Mutating a minibinder against an Activator of Hsp90 ATPase homologue 1/2-like C-terminal domain-containing protein

Target sequence: MKNRELRTYAHFPVSIDLLWKVWTEPDHLIHWWGPKEFTNTIHQWDFQNEGEWKMTMHGPDGTNYPNRSIFKEIIPHKKIVFEHFNPHFITTVSFENQGDSVLLDWSLLFDSEEMYEIIVKAHQADKGQQENIEKLTLYLAELQINQ

Starting binder, 80 residues: SSSASSFYFLISLLYEAGVEEAEGDEDQDRAIDAALVRAARRNRPPVDLEDVVRLLRHQFPDRSREEFRRRFERARRAVR

Backbone model:
Amino acid sequence: MKNRELRTYAHFPVSIDLLWKVWTEPDHLIHWWGPKEFTNTIHQWDFQNEGEWKMTMHGPDGTNYPNRSIFKEIIPHKKIVFEHFNPHFITTVSFENQGDSVLLDWSLLFDSEEMYEIIVKAHQADKGQQENIEKLTLYLAELQINQ
Amino acid sequence: SSSASSFYFLISLLYEAGVEEAEGDEDQDRAIDAALVRAARRNRPPVDLEDVVRLLRHQFPDRSREEFRRRFERARRAVR
């Protein structure tokens, strides 16, 4: 099978309720979404099947990166699927509750092997994804300290 | 930050190129050319022309690689 999928697993020592909350509430999501030193402004967050998600990511050099997605499938505490545009890819996020922790399965499926080669290998989307996971880990740790 | 910013810069180019897609071919041409001018101006680091062409070809499959190369070369001359 030709490789057109960037798939990342991450383990979080938090409850499923907390992880779901920080993924699905925009006031939380803006604090951890994106690679290192990026910030976010959410313009639209219609969290339902066929709902639109529009945001602008703000890079550390002042460059703005508008983003548009459509939610395709939402299963509470289990799964979020959304379709990203420009470039086009499908993201699937699966939450496996392990009791005291959650295993997150985060998949980006590109339209072709060529798109994967450009975005992942040439432009390091996988490194950006790892930075995103590090931000989420730190954000979750901060939330737990401040309880 | 430099490696991750390359991917997000490409996202912003593709978004800009597609902003007029519902308006017609002349408006789409302007959006594509505006995105290519911004790509031609980037020099820290410069964008890889072939990556830009491949991404634009996927977004606009009815347009040729040769068309995008010519438009990029024109944009590069215009920014000199």
């Amino acid at each position: 099978m030709k490789n057109r999928e960037l798939r990342t697993y991450a383990h979080f020592p938090v409850s499923i309720d907390l992880l779901w909350k920080v993924w699905t509430e925009p006031d939380h999501l803006i604090h951890w979404w994106g690679p290192k030193e990026f910030t976010n402004t959410i313009h639209q967050w219609d969290f339902q099947n066929e709902g639109e998600w529009k945001m602008t990511m703000h890079g550390p050099d002042g460059t703005n990166y508008p983003n548009r997605s459509i939610f395709k499938e939402i299963i509470p505490h289990k799964k979020i699927v959304f379709e990203h545009f420009n470039p086009h890819f499908i993201t699937t996020v699966s939450f496996e509750n392990q009791g005291d922790s959650v295993l997150l399965d985060w998949s980006l499926l590109f339209d072709s092997e060529e798109m994967y080669e450009i975005i992942v290998k040439a432009h390091q989307a996988d490194k950006g994804q790892q930075e995103n996971i590090e931000k989420l880990t730190l954000y979750l740790a901060e939330l737990q300290i401040n309880q | 930050s430099s490696s991750a910013s390359s991917f997000y810069f490409l996202i912003s180019l593709l978004y800009e190129a597609g902003v007029e897609e519902a308006e017609g071919d002349e408006d789409q041409d302007r959006a594509i050319d505006a995105a290519l001018v911004r790509a031609a101006r980037r020099n820290r680091p410069p964008v890889d022309l072939e990556d830009v062409v491949r991404l634009l070809r996927h977004q606009f499959p009815d347009r040729s690689r040769e068309e995008f190369r010519r438009r990029f070369e024109r944009a590069r001359r215009a920014v000199r």

The binder's first helix lay across a largely nonpolar site, which ran from target Pro35, Phe38, Met57 and Tyr65 to the loop around Pro87. Binder helices 1, 3 and 4 also met a helical stretch of the target carrying Glu114, Met115, Ile118, Ile119 and His123. All structures and effects here were computed, and none was measured by experiment. Each design was made from the best binder so far, the working design, and compared with it.

1. The binder bearing Y8L, F9Y and S12M was predicted to stick to the target worse than the starting design. In helix 1, Tyr8 had rested against target Pro35, Phe38, Met57 and Tyr65, while Ser12 met that same tyrosine and Phe9 only grazed it. The mutant could not be placed reliably. Losing the ring at position 8 was a plausible cause, though not an isolated one.

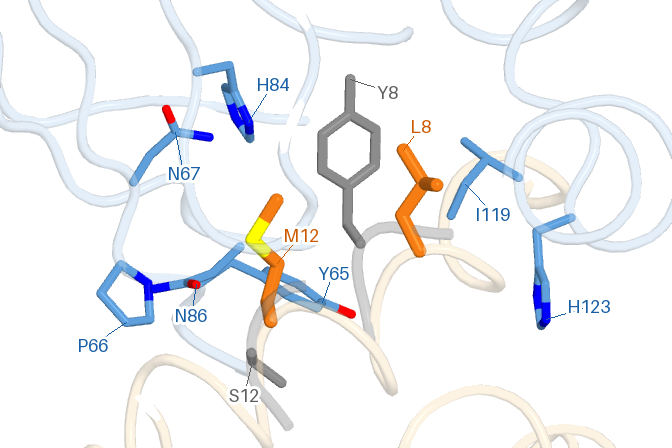
Y8L and S12M near target Tyr65, Pro66 and Asn67, with old side chains gray, new ones orange and target residues blue. Only one of the repeated predictions is pictured each time, with dashes for its possible hydrogen bonds; a bond that most other predictions lack is treated as absent in the text.

2. Honestly, the F7Y mutant looked like a wash in the prediction. Either ring at this helix 1 position lay against target Ile119 and Ala125, so the hydroxyl apparently added little. Binder Glu20 picked up target Phe85, but the mutation was not kept.

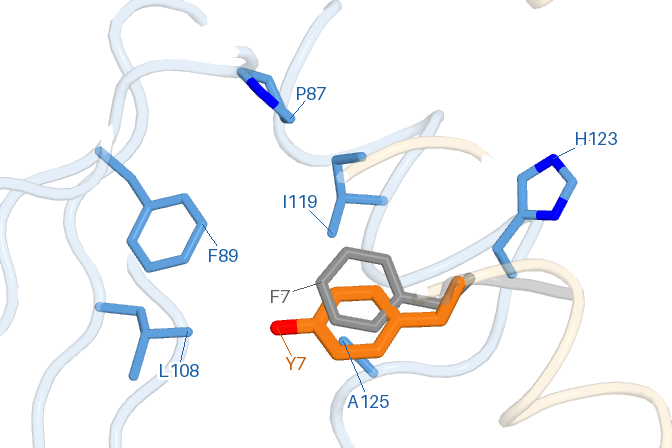
F7Y with target Pro87, Ile119, His123 and Ala125.

3. Following Y8V, F9Y and R54N, the modelled complex showed impaired binding. No dependable pose emerged. Valine probably could not fill the space of binder Tyr8, and neutral asparagine in helix 3 could not reproduce Arg54's salt bridge to target Glu114. The blame could not be divided among the mutations.

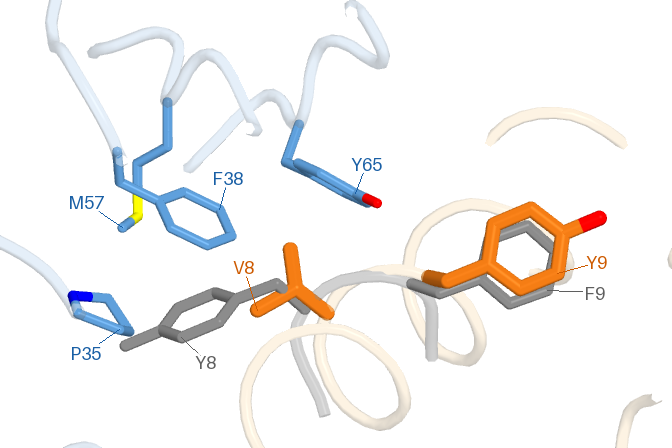
Y8V and F9Y with target Pro35, Phe38, Met57 and Tyr65.

4. The predicted effect of L10N was weaker binding. Leu10 in helix 1 had leaned on target His123, and with asparagine there the binder's placement became uncertain. A polar amide presumably covered the histidine ring less well, and asparagine is also a poorer helix former.

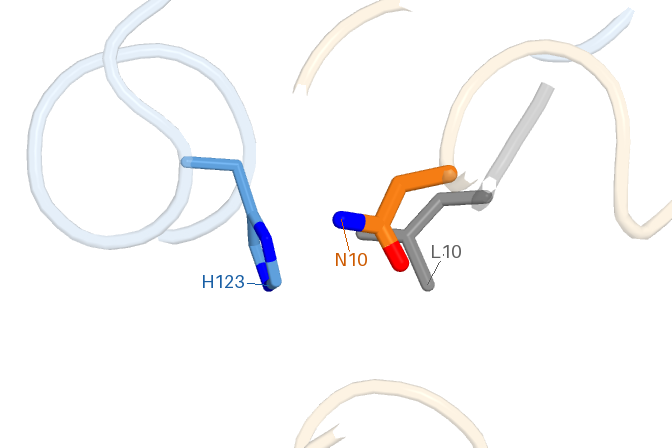
L10N beside target His123.

5. Y15F was computed to be about neutral for binding. Both rings sat against target Pro66, suggesting that this helix 1 contact did not need the hydroxyl. Binder Ser5 gained target Phe38, while binder Ser3 lost its packing against target Gln124. The starting sequence remained the working design.

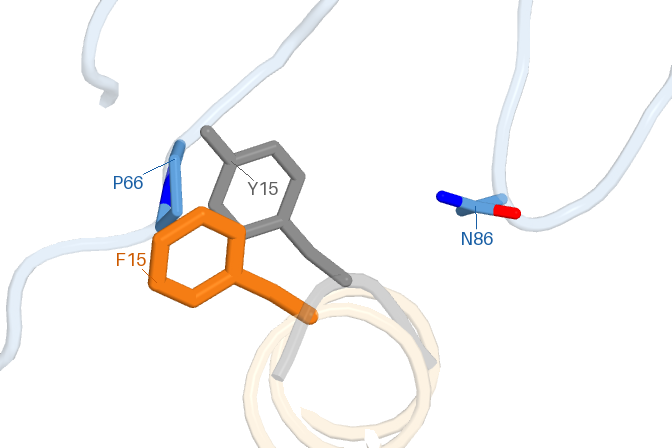
Y15F with target Pro66 and Asn86.

6. Bearing F7Y, I11Y and R54S, the binder was predicted to bind more strongly. Tyr7 kept target Ile119 and Ala125 and added Pro87 and His123. Binder position 11 stayed on target Pro87 and exchanged His84 for Asn86. In helix 3, Ser54 hydrogen-bonded to target Glu114, replacing arginine's salt bridge and its packing against Glu114 and Ile118. Since F7Y alone had been neutral, the gain probably came from the other mutations or from the combination. All three were carried forward.

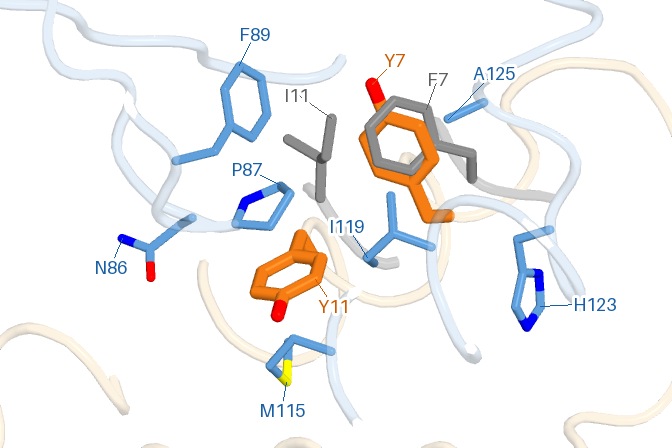
F7Y and I11Y with target Asn86, Pro87, Ile119 and His123.

7. The binder bearing V47I was predicted to stick far better than the working design. This loop valine had made no lasting target contact, and isoleucine only brushed target His123. Elsewhere, binder Ser6, Leu10 and Tyr15 gained packing against target His123, Ile119 and Asn67, respectively. The extra carbon may have helped seat helix 1, since its own contact hardly explained so large a gain. V47I was kept.

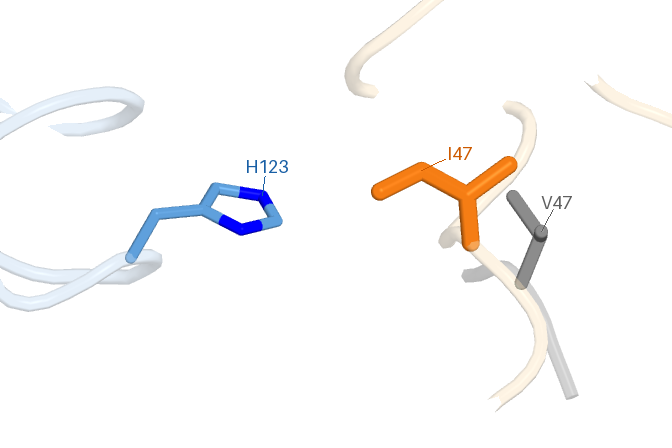
V47I near target His123.

8. The S2P mutant looked no different in predicted binding. Neither residue, at the very start of helix 1, held a steady contact with the target, and the working design kept serine.

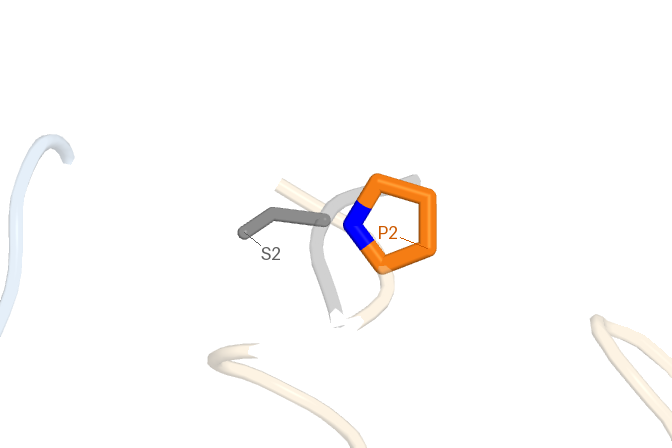
S2P, with no target residue close enough to be drawn.

9. Following S3R, Y7V and L10V, the modelled complex showed severely impaired binding. Position 3 lost its hydrogen bond to target Gln124, and position 10 let go of target Ile119 and His123. Tyr7 in the working design had by now settled against target His123, Gln124, Ala125 and Gly128, whereas valine reached only Ile119. The binder also shifted, plausibly because two short side chains left this face of helix 1 underfilled.

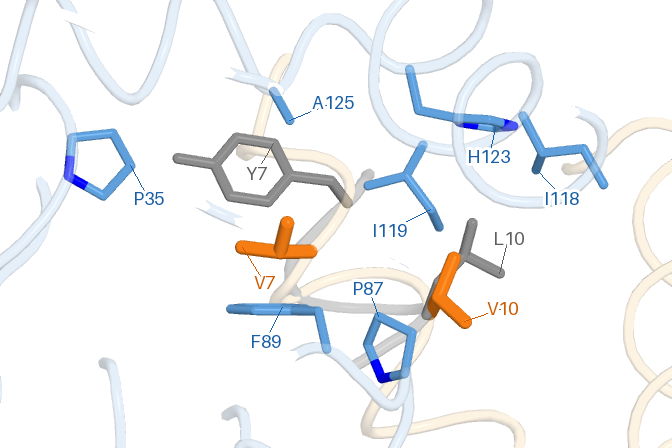
Y7V and L10V with target Ile119, His123 and Ala125.

10. The expected effect of Y8S was that binding got weaker. Serine still touched target Phe38 and Tyr65 but no longer reached Pro35 or Met57. As a lone mutation, it supported the idea that this nonpolar pocket needed a large side chain.

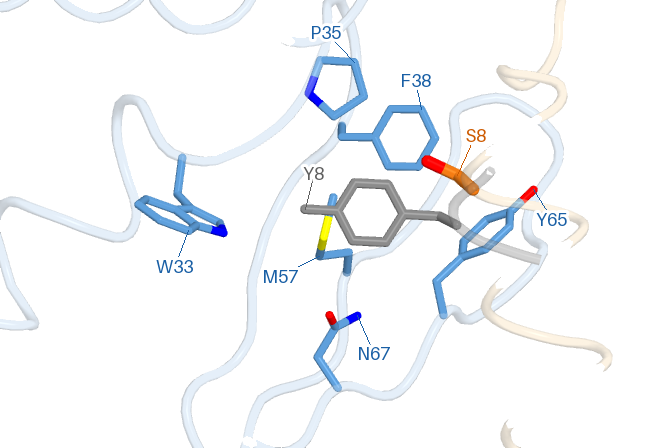
Y8S with target Pro35, Phe38, Met57 and Tyr65.

11. Y7I was computed to be highly unfavorable for binding. Isoleucine retained target His123 and Ala125 but lost Gln124 and Gly128. Binder Ser6 and Leu10 also lost packing against target His123 and Ile119, respectively. Being hydrophobic was apparently not enough without the reach and flat shape of a ring.

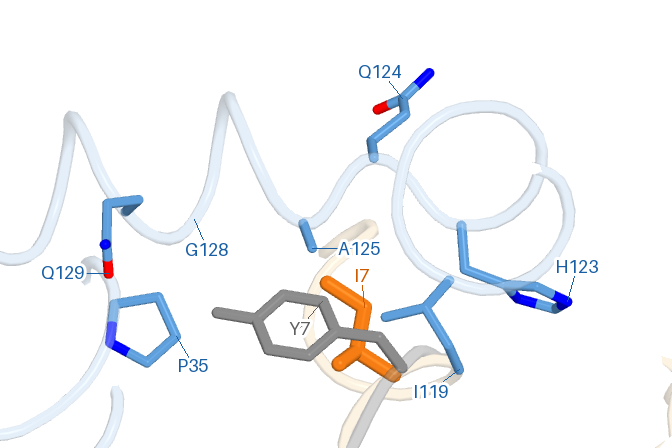
Y7I with target His123, Gln124, Ala125 and Gly128.

12. Bearing the Y8W mutation, the binder was predicted to hold the target more strongly. Tryptophan preserved the contacts with target Pro35, Phe38, Met57 and Tyr65 and extended to Met55 and Asn67, so the larger indole seemed to fill the pocket more completely. Binder Ala4 also gained target Phe38, and binder Glu20 gained target Phe85. Trp8 joined the working design.

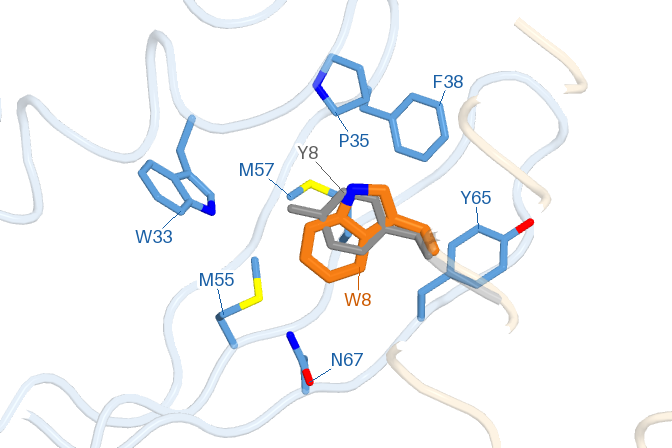
Y8W with target Phe38, Met55, Met57, Tyr65 and Asn67.

13. The binder bearing S12Q, E20R and R42G was predicted to stick far worse than the working design. It had no reliable pose. Glu20, in a binder loop, had formed a salt bridge with target Arg68, a hydrogen bond with Asn86 and a contact with Phe85, so reversing its charge may have caused repulsion. Glutamine might also have crowded target Tyr65 and Pro66, where binder Ser12 had fitted. Binder Arg42, another loop residue, had only skimmed that tyrosine.

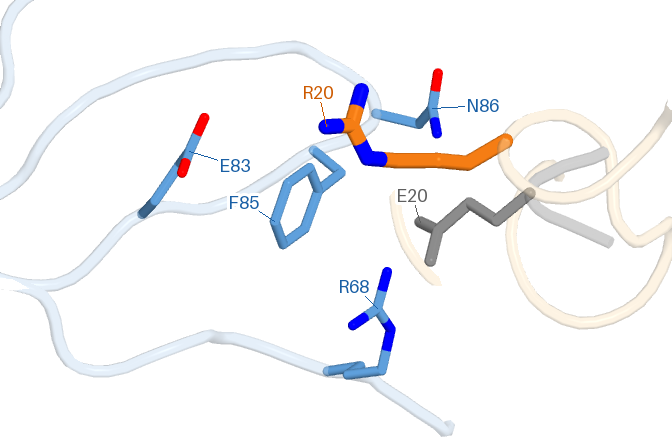
E20R laid onto the earlier design's pose, with target Arg68, Glu83, Phe85 and Asn86.

14. Honestly, the mutant with W8Y, E20D and R65L looked like a big step backward in the prediction. Tyrosine gave up target Met55 and Asn67. The shorter Asp20 kept the hydrogen bond to target Asn86 but missed Arg68 and Phe85, and Leu65 in binder helix 4 lost the salt bridge to target Glu114. Undoing the tryptophan likely explained part of the drop, with the lost charge pairs possibly adding to it.

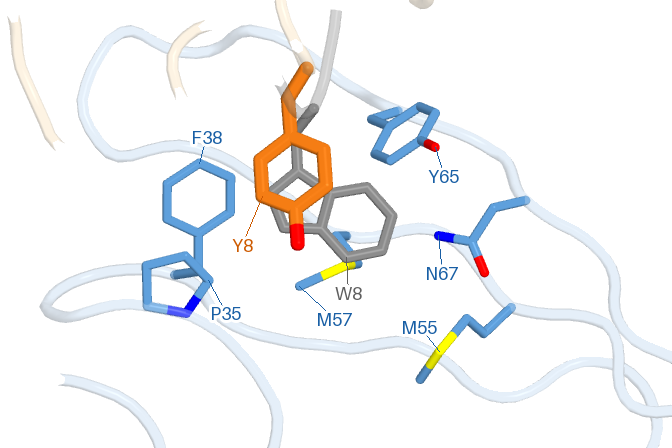
W8Y with target Met55, Met57, Tyr65 and Asn67.

15. Following D51T, the modelled complex showed poorer binding. Asp51 in helix 3 had touched target Ile118 and hydrogen-bonded to His123, while threonine merely rested against the histidine. A new hydrogen bond from binder Gln59 to target Asn86 did not compensate, which suggested that the carboxylate was the better partner for that histidine.

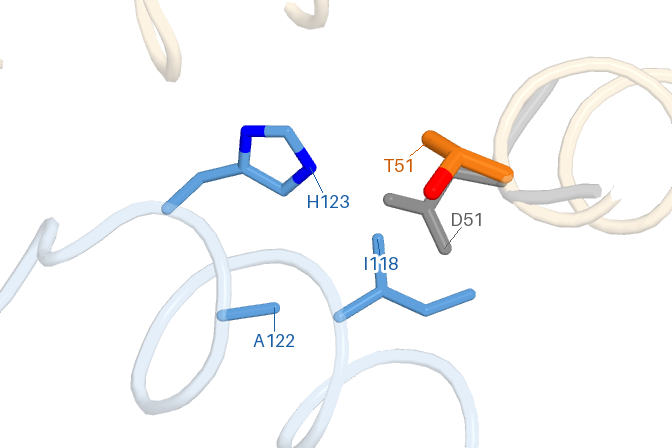
D51T with target Ile118, Ala122 and His123.

16. The predicted effect of S12P was much weaker binding. Ser12 had nestled against target Tyr65 and Pro66, and the mutant could not be positioned with confidence. Proline lacks the backbone hydrogen needed within a helix, so it probably distorted helix 1 in the middle of the interface.

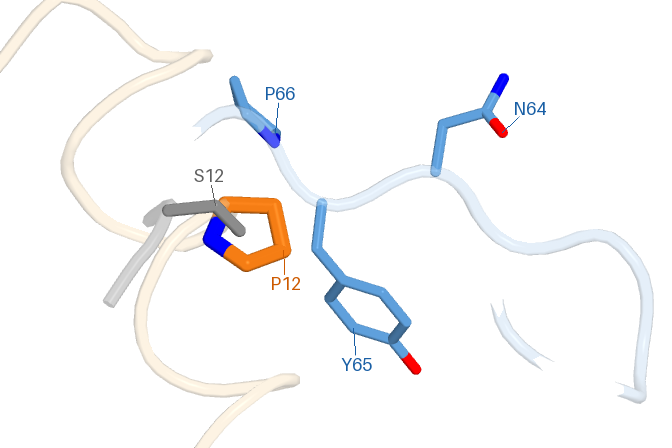
S12P with target Asn64, Tyr65 and Pro66.

17. Together, A4W, S6L and D51V were computed to be very unfavorable for binding. No trustworthy pose remained. Binder Ala4 had sat against target Pro35 and Phe38, where tryptophan may have been too bulky. Binder Ser6 and Asp51 had both hydrogen-bonded to target His123, which their nonpolar replacements' side chains could not do.

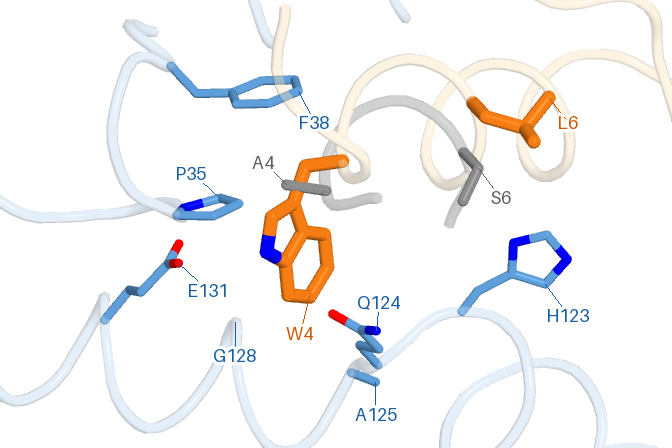
A4W and S6L with target Pro35, Phe38, His123 and Gln124.

The best overall was design 12, carrying F7Y, Y8W, I11Y, V47I and R54S. It was predicted to bind far better than the start, with a confidently modelled interface.

Final sequence: SSSASSYWFLYSLLYEAGVEEAEGDEDQDRAIDAALVRAARRNRPPIDLEDVVSLLRHQFPDRSREEFRRRFERARRAVR

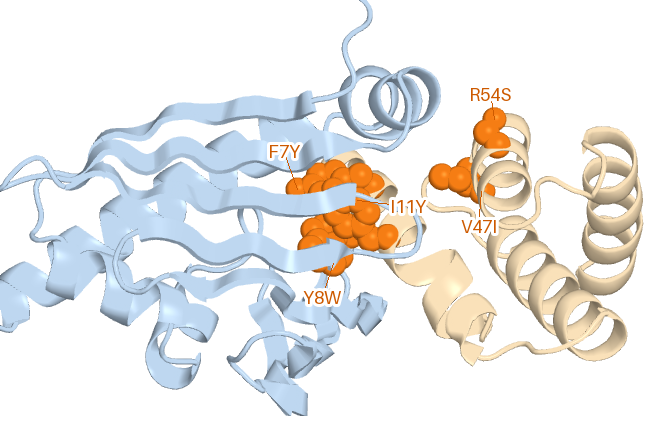
The whole final complex, with the target pale blue, the binder pale orange and side chains that differ from the start as orange spheres.

The predictions favored an intact binder helix 1 with an aromatic face. That meant tryptophan at position 8 for the pocket around target Phe38 and Met57, a ring at 7 beside target His123 and Ala125, and leucine at 10. Binder Tyr11 ended up against target His84, Pro87, Phe89 and Ile119, although its contribution was never isolated. At binder position 47, isoleucine was strongly preferred to valine despite little direct contact.

Around that core, the favored design paired binder Ser6 and Asp51 with target His123, binder Glu20 with target Arg68, and binder Ser54 and Arg65 with target Glu114. Of these, only Asp51 was tested alone. The predictions argued against smaller, nonaromatic residues at binder positions 7 and 8, asparagine at 10, proline at 12, and combinations that removed the hydrogen bonds to target His123 or the salt bridge to target Arg68.